Q: The target is a bacterial HIT domain-containing protein.

Target sequence: MHRKRDRVEANCIAPRSADREEGCIFCVINPDELVEEKELCYARTDRYPVTRGHTLVIPKRHVASYFDLHEPEVNAIHKMLSMTKKNLVEQDKTVTGFNVGVNVGKDAGQSIFHVHVHLIPRRKGDMENPQGGVRGVIPSKRTY

Starting minibinder: MTLEEFNELYAYNALYLADDIDDKEKKEKFLAFAREVRDKGVKEAPKNSEEVKKFAELVYAAFNDPEKLEELKKLVLQ

Predicted structure:
Amino acid sequence: MHRKRDRVEANCIAPRSADREEGCIFCVINPDELVEEKELCYARTDRYPVTRGHTLVIPKRHVASYFDLHEPEVNAIHKMLSMTKKNLVEQDKTVTGFNVGVNVGKDAGQSIFHVHVHLIPRRKGDMENPQGGVRGVIPSKRTY
Amino acid sequence: MTLEEFNELYAYNALYLADDIDDKEKKEKFLAFAREVRDKGVKEAPKNSEEVKKFAELVYAAFNDPEKLEELKKLVLQ
Repeated sequence: MHRKRDRVEANCIAPRSADREEGCIFCVINPDELVEEKELCYARTDRYPVTRGHTLVIPKRHVASYFDLHEPEVNAIHKMLSMTKKNLVEQDKTVTGFNVGVNVGKDAGQSIFHVHVHLIPRRKGDMENPQGGVRGVIPSKRTY
Repeated sequence: MTLEEFNELYAYNALYLADDIDDKEKKEKFLAFAREVRDKGVKEAPKNSEEVKKFAELVYAAFNDPEKLEELKKLVLQ
């Protein structure tokens, strides 16, 4: 059973009120789902995981598009993805691959307009024919 | 670059760098600086790319050096 992460240090700076959107689920950090918190971003479990260990990396600032992130935020998200990947492999030796992705815009399937980067652990045999990976966003184009 | 864009970029860079500070007291001091830049802004916008680079180097030098941090605060905030 996945153990709830111990409480993160209390010294992280809260986002300004101008950088939050009322009603946005990603503007509020739920401690029960929190994996890790840093100054510019946090990681949480996905409530509807594609695979065991599916994690979201989310900037604290409410920003809809990945392409509107500040460069330091991109760097922080990358470091969080790297740390989370390392921890997942250390905790579960069956993890042998990852998909990393972000949906930008309604027509690409973004339903919550606050950036969330997916980190999806993959394991041998979790799909019969995994070739194509993210090409599967259009299922008929996944294989080639 | 506008003064507002400069303040936001460098406040975010300071927050990003703070994640790498292990010493709790140094981290708190650096975060206080980052918070002040975010909330108050700096005295003057950099006028060119060389001044932007020089400011970035000063922030990086203050990363683990409390004396450099105090010098940087006096230069940019007061």

A: Every structure and outcome here is a computed prediction, and none is an experimental measurement.

Q: What does K24S do in the binder's second helix?

A: Predicted binding is essentially unchanged. Neither lysine nor serine keeps a steady contact with the target from this position, so the starting design remains the incumbent.

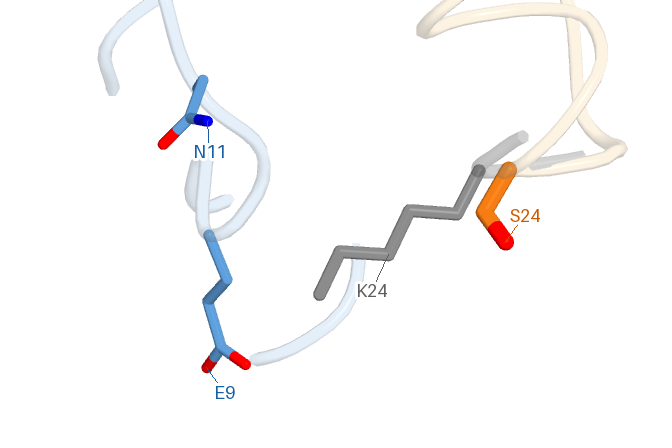
K24S near target E9 and N11, with the old side chain in gray, the new one in orange and target residues in blue. In every panel, a dashed line is a polar contact in that particular model; the text follows the consensus of the predictions, so the two can differ.

Q: And Y12S, in the first helix?

A: That variant ranks far higher and becomes the incumbent. The tyrosine hydrogen-bonds to target D19 and lies against L40, H70, P72 and E73. Serine touches only H70 and P72, hydrogen-bonding to the histidine. Binder L9, L15 and Y16 pick up contacts with target H70, E39 and L40 respectively, while binder E8 lets go of H70 and L9 of P72. Removing the bulky ring may let the helix settle more comfortably.

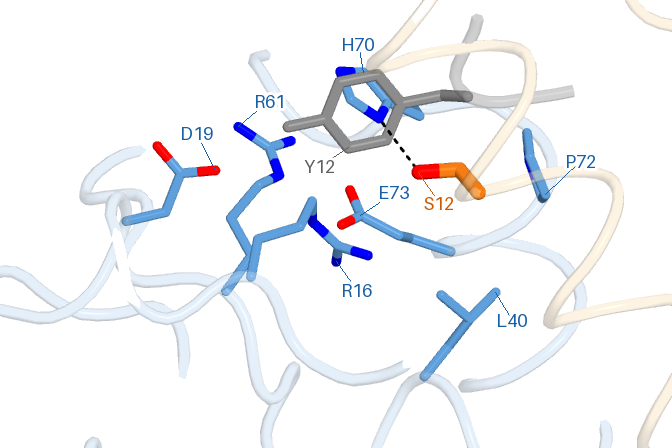
Y12S with target D19, L40, H70, P72 and E73.

Q: What about adding N13Y in the first helix and F63Y in the third?

A: Predicted binding is improved, and both are carried forward. Like the asparagine, binder Y13 rests on target P72, but it also reaches E71 with a hydrogen bond. Aromatic rings generally sit well against proline. The pose shifts, moving binder S12 from target H70 toward L40. Position 63 has no stable contact before or after, so Y13 is the likelier contributor, though neither substitution is tested alone.

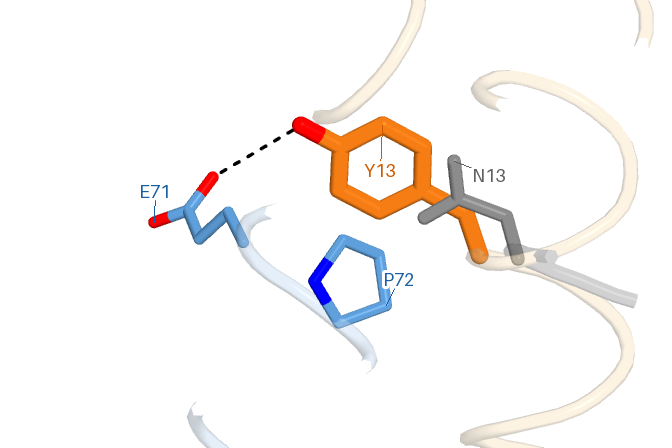
N13Y with target E71 and P72.

Q: How does E8R fare together with the loop substitution P46F?

A: It ranks far lower. Binder E8 lies against target H70 and near the like charge of target D19, so arginine might seem a natural fit, yet the variant has no reliable predicted pose. Binder P46 makes no lasting target contact, but replacing a loop proline could affect the fold. The two effects cannot be separated.

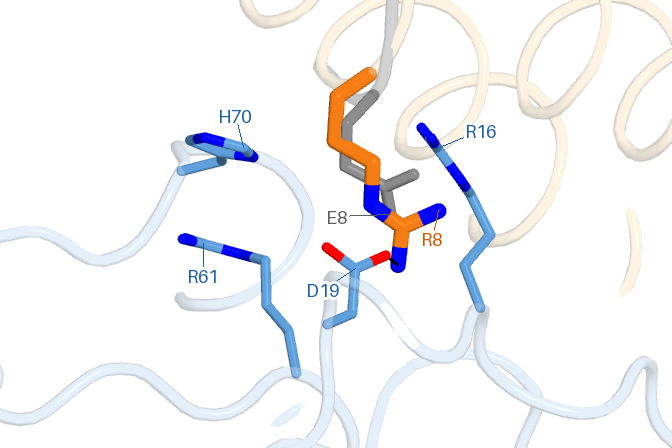
E8R with target R16, D19, R61 and H70.

Q: Suppose the first helix takes E4L and S12Q.

A: This is expected to be a stronger binder, and it takes over as incumbent. Binder position 4 trades a salt bridge with target R16 for packing and a backbone hydrogen bond to that residue, and binder E8 now lies against R16 too. Binder Q12 keeps serine's contacts with target L40 and P72 and adds hydrogen bonds to H70 and E73. Glutamine offers reach and polar groups without a rigid ring, though this pair cannot show which substitution matters more.

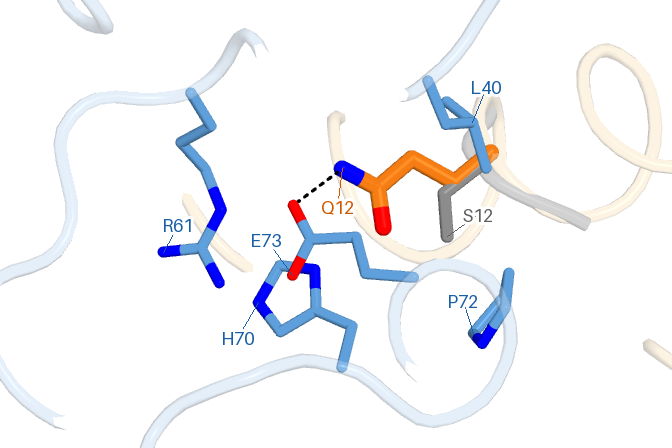
S12Q with target L40, H70, P72 and E73.

Q: What if L4E alone puts the glutamate back?

A: Predicted binding is sharply reduced. The salt bridge to target R16 returns, but the packing and backbone hydrogen bond disappear. This isolates position 4: with binder Q12 present, leucine is much preferred, even though glutamate complements the arginine's charge.

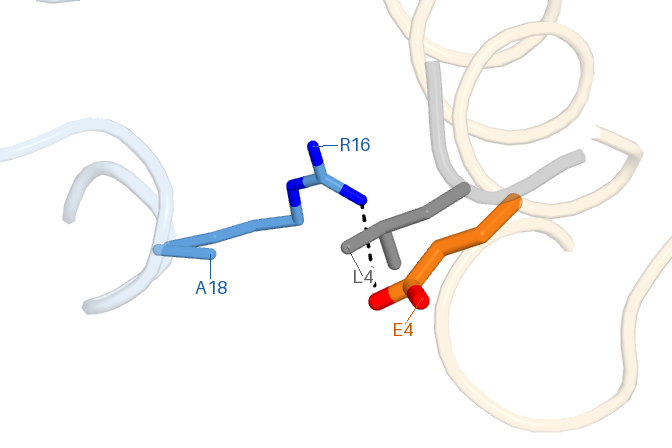
L4E with target R16 and A18.

Q: What happens with E8R and D19S, both in the first helix?

A: The variant falls far below the incumbent, and its placement on the target is uncertain. Binder E8 now forms a salt bridge with target R16, which arginine cannot do. Binder D19 lies against target K38 and E39 and hydrogen-bonds to the E39 backbone. Disturbing either site could account for the drop.

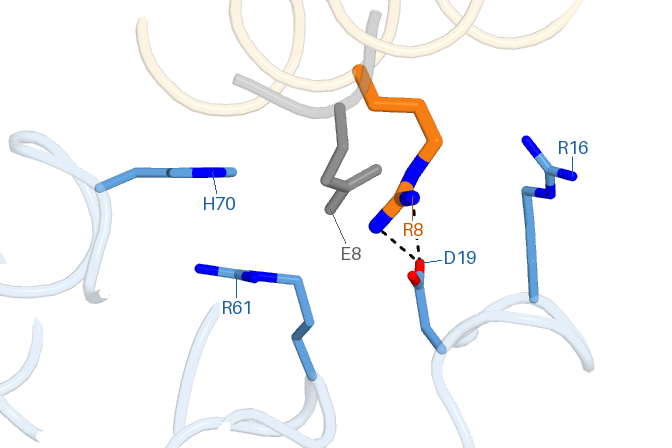
E8R with target R16, D19, R61 and H70.

Q: And the neighboring substitutions N7M and E8A?

A: A much weaker binder is expected, again without a dependable pose. Binder N7 only grazes target R16, whereas E8 both packs and pairs with it. Alanine's lack of charge and reach is a plausible cause, although the methionine may contribute.

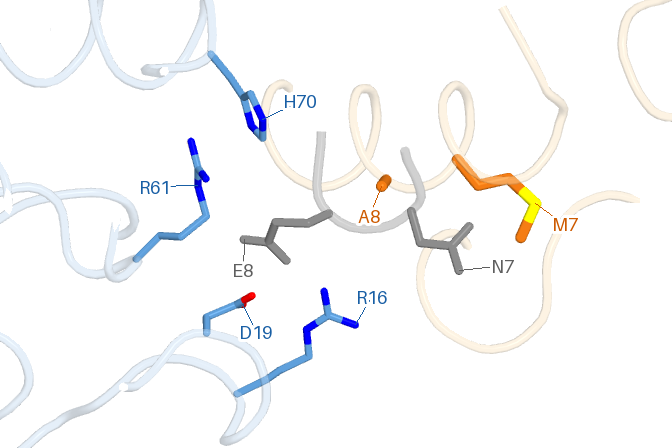
E8A and N7M with target R16, D19, R61 and H70.

Q: How about E5Q with E8R?

A: It ranks far lower. Binder position 5 loses a marginal touch on target H70. Binder R8 forms a salt bridge with target D19 in place of glutamate's bridge to R16, but the pose shifts: binder L4 leaves R16, and binder R38 loses its hydrogen bond to the target A14 backbone. The new charge pair appears not to compensate for the loosened hold on this loop.

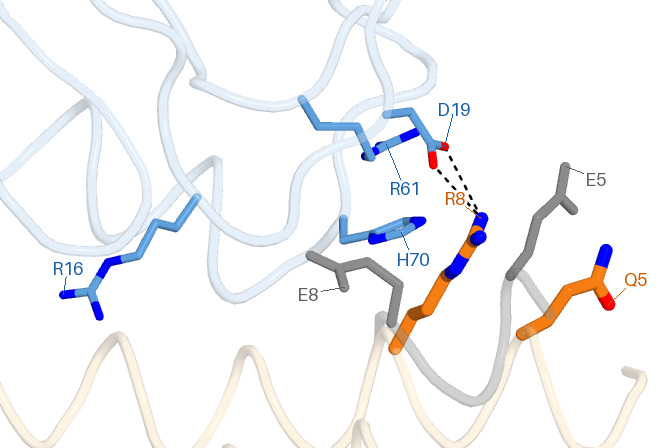
E8R and E5Q with target R16, D19, R61 and H70.

Q: Further along the first helix, what do Y16D and D19E do?

A: They leave predicted binding greatly reduced. In the incumbent, binder Y16 spreads across target N75, A76 and K79, while binder D19 holds the E39 backbone. The variant adopts a different pose, with both new acids turned to target K79, D16 through a backbone hydrogen bond and E19 through a salt bridge. These seem poor replacements for the ring's broad packing and the original backbone contact.

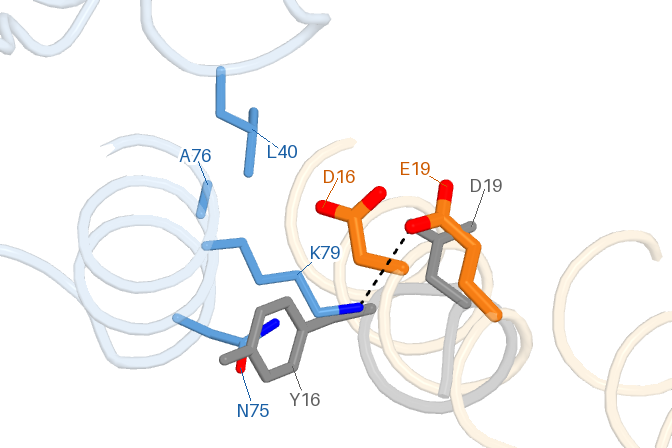
Y16D and D19E with target L40, N75, A76 and K79, the old binder laid onto the new pose.

Q: What comes of combining L4D and D19H?

A: This variant is expected to be a far weaker binder. Binder D4 has no steady partner where leucine held target R16. The binder docks differently, with H19 leaving target K38 and E39 to touch T45 and hydrogen-bond to the D32 backbone. Two attachment points change together, so the loss cannot be assigned to one.

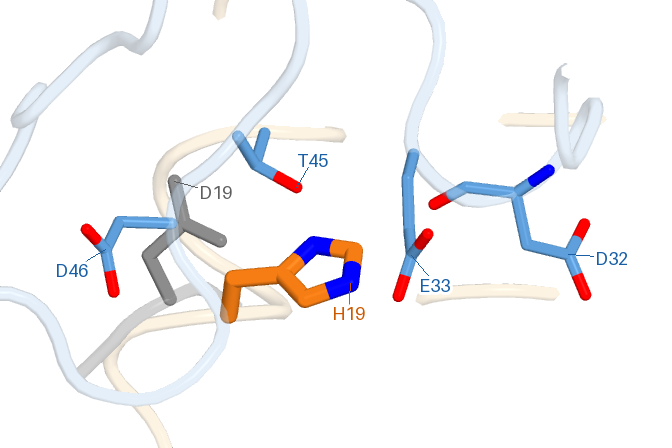
D19H with target D32, E33, T45 and D46, the old binder laid onto the new pose.

Q: And D19F by itself?

A: It ranks far lower, with no trustworthy pose. Phenylalanine removes the like-charge pairing of binder D19 with target E39, but its side chain cannot hydrogen-bond to the E39 backbone. A large nonpolar ring probably suits this charged loop poorly.

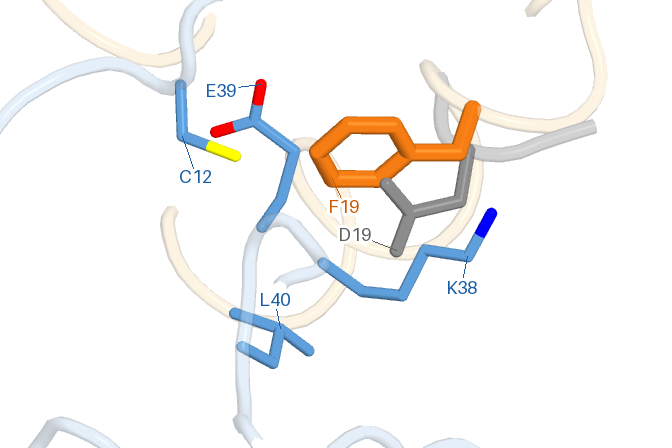
D19F with target C12, K38, E39 and L40, the variant laid onto the earlier design's pose.

Q: What is the outcome of L4E with Q12Y?

A: Predicted binding is heavily reduced. Binder Y12 touches target R61 and hydrogen-bonds to target D19, but forfeits glutamine's hydrogen bonds to H70 and E73. Binder E4 makes no stable contact, and binder E8 stops packing on target R16. Since L4E is already very costly alone, this says little about the tyrosine's share.

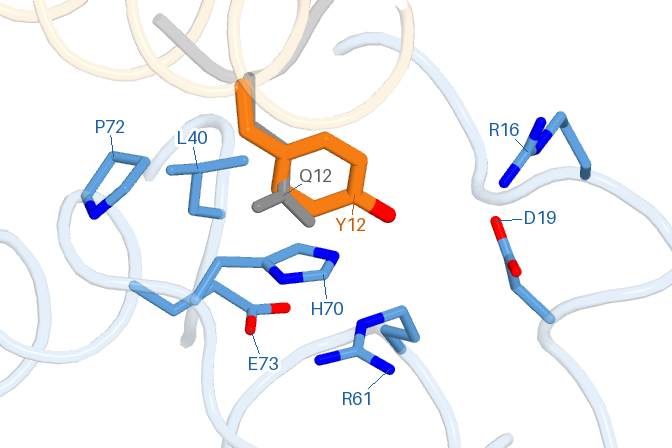
Q12Y with target D19, L40, R61, H70, P72 and E73.

Q: Where does L4W with Y13R land?

A: It ranks far lower than the incumbent. Binder W4 still leans on target R16 but lacks the backbone hydrogen bond. Binder R13 makes a salt bridge with target E71 while giving up tyrosine's contact with P72. Tryptophan may be too bulky, or the ring against proline may be missed, or both.

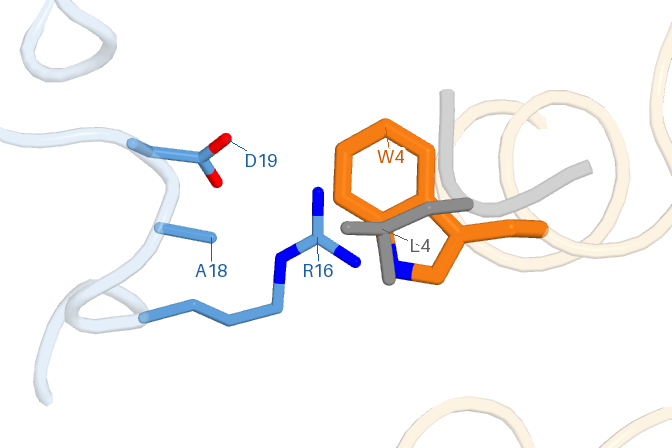
L4W with target R16, A18 and D19.

Q: What about L4I alone?

A: Predicted binding stays about the same, and the incumbent keeps its leucine. Binder I4 retains the backbone hydrogen bond to target R16 without the packing, and binder R38 is no longer close to that arginine's like charge. Glutamate, aspartate and tryptophan all lack this hydrogen bond, which suggests that a medium-sized aliphatic residue helps by positioning the backbone.

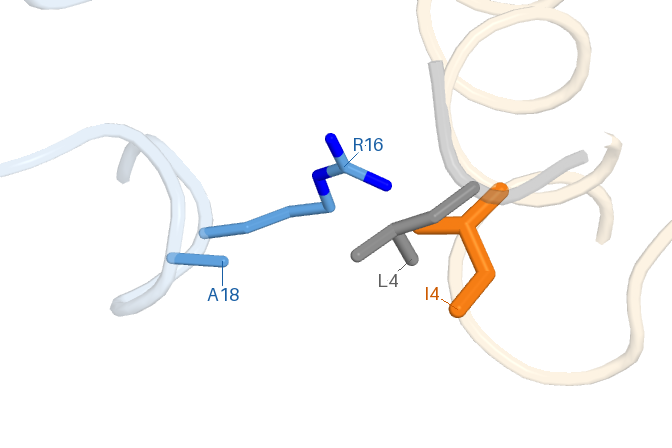
L4I with target R16 and A18.

Q: How does the first helix take L15Y?

A: The result is expected to be a much weaker binder. Binder L15 fits against target I13, E39 and L40, while tyrosine keeps only the last two. Binder R35 also loses target I13, and binder E8 no longer packs on target R16. The larger, polar-tipped ring may disrupt a snug hydrophobic contact and push neighboring groups apart.

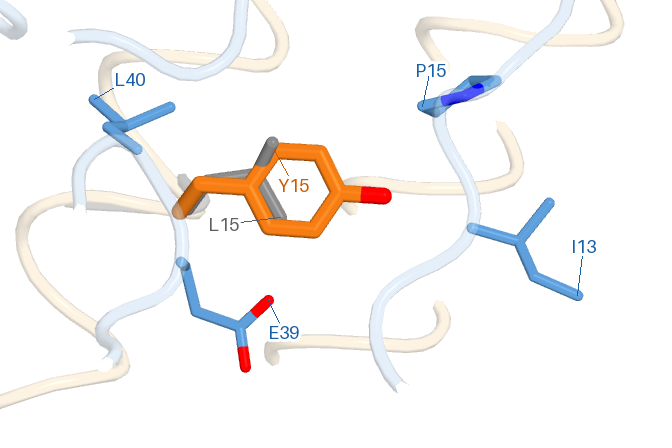
L15Y with target I13, P15, E39 and L40.

Q: And D19N?

A: Predicted binding is strongly reduced. The binder moves to another pose, where N19 touches target T45 and hydrogen-bonds to the D46 backbone, away from K38 and E39. Asparagine is nearly aspartate's size, so charge or hydrogen-bonding pattern probably matters. A carboxylate is a strong acceptor for a backbone NH, and the poor showing of the variant with glutamate hints that length may count too.

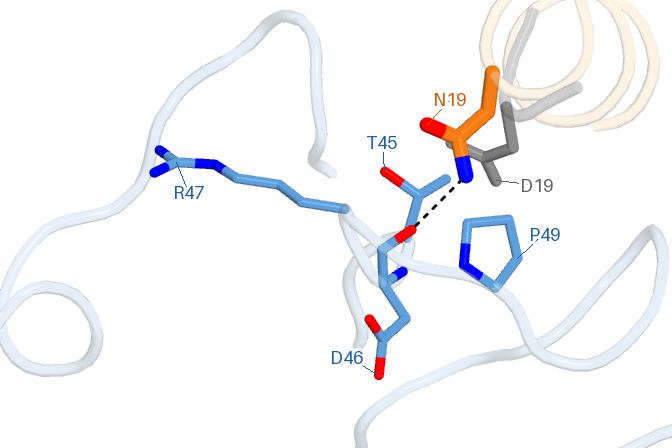
D19N with target T45, D46, R47 and P49, the old binder laid onto the new pose.

Q: What do E8R and L9E do together?

A: The pair ranks far lower. Binder R8 finds no lasting partner, and binder E9 just brushes target P72, where leucine covered both H70 and P72. As the pose shifts, binder L4 releases target R16 and binder Y13 loses its hydrogen bond to target E71. Losing both a salt bridge and a nonpolar contact plausibly unsettles the helix.

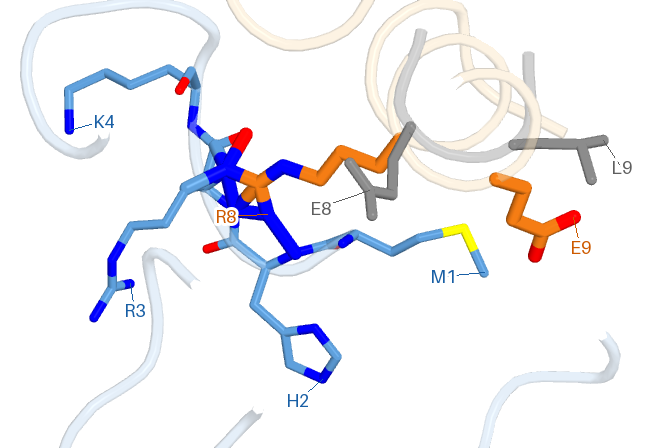
E8R and L9E with target M1, H2, R3 and K4, the old binder laid onto the new pose.

Q: In the second helix, what about L31H and R38M?

A: This variant ranks lower. Binder H31 gains a hydrogen bond to target E39 but loses leucine's contact with I13. Binder R38 lies against target R16, despite their like charges, and hydrogen-bonds to the A14 backbone; methionine keeps neither contact. Binder L4 and E8 also stop packing on R16, suggesting that the second helix helps hold this target loop, though the two substitutions are not separated.

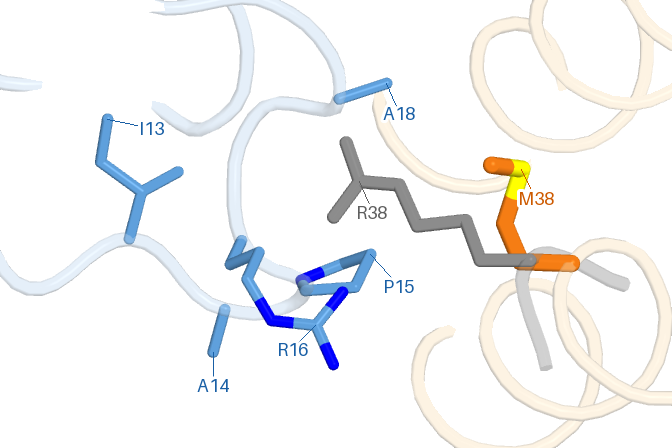
R38M with target I13, A14, P15, R16 and A18.

Q: Which design is best overall?

A: It is the incumbent established by E4L and S12Q, which ranks far higher than the start and has a confidently predicted interface. Its net changes are E4L, Y12Q, N13Y and F63Y.

Final sequence: MTLLEFNELYAQYALYLADDIDDKEKKEKFLAFAREVRDKGVKEAPKNSEEVKKFAELVYAAYNDPEKLEELKKLVLQ

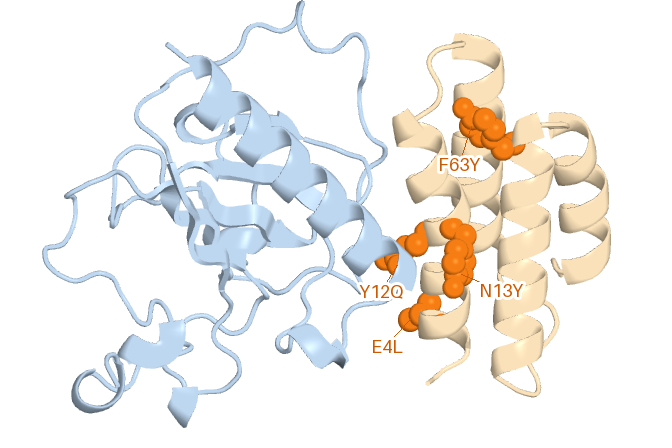
The final complex, with the target in pale blue, the binder in pale orange and side chains that differ from the start as orange spheres.

Q: What does this target want from a binder?

A: The predictions favor a first helix that spans several target patches, supported by the second. At target R16, they favor leucine or isoleucine at binder position 4 and glutamate at 8, with binder R38 holding the nearby A14 backbone. Every variant replacing E8 ranks far lower, though each carries another substitution.

Around target H70 to E73, the preferred design has leucine at binder position 9, a ring-free polar residue at 12, and tyrosine at 13. Serine at 12 clearly outranks tyrosine, and glutamine works alongside L4. Binder Y16 covers target N75, A76 and K79, with binder D20 pairing with that lysine. Near target I13, E39 and L40, the predictions favor leucine at binder position 15, backed by L31 and R35, and specifically aspartate at 19.

They argue against acids at position 4, tyrosine at 12 or 15, and even a conservative replacement at 19. A new salt bridge or the removal of a like-charge pair is no assurance of better predicted binding here, especially when it costs a backbone hydrogen bond or close packing.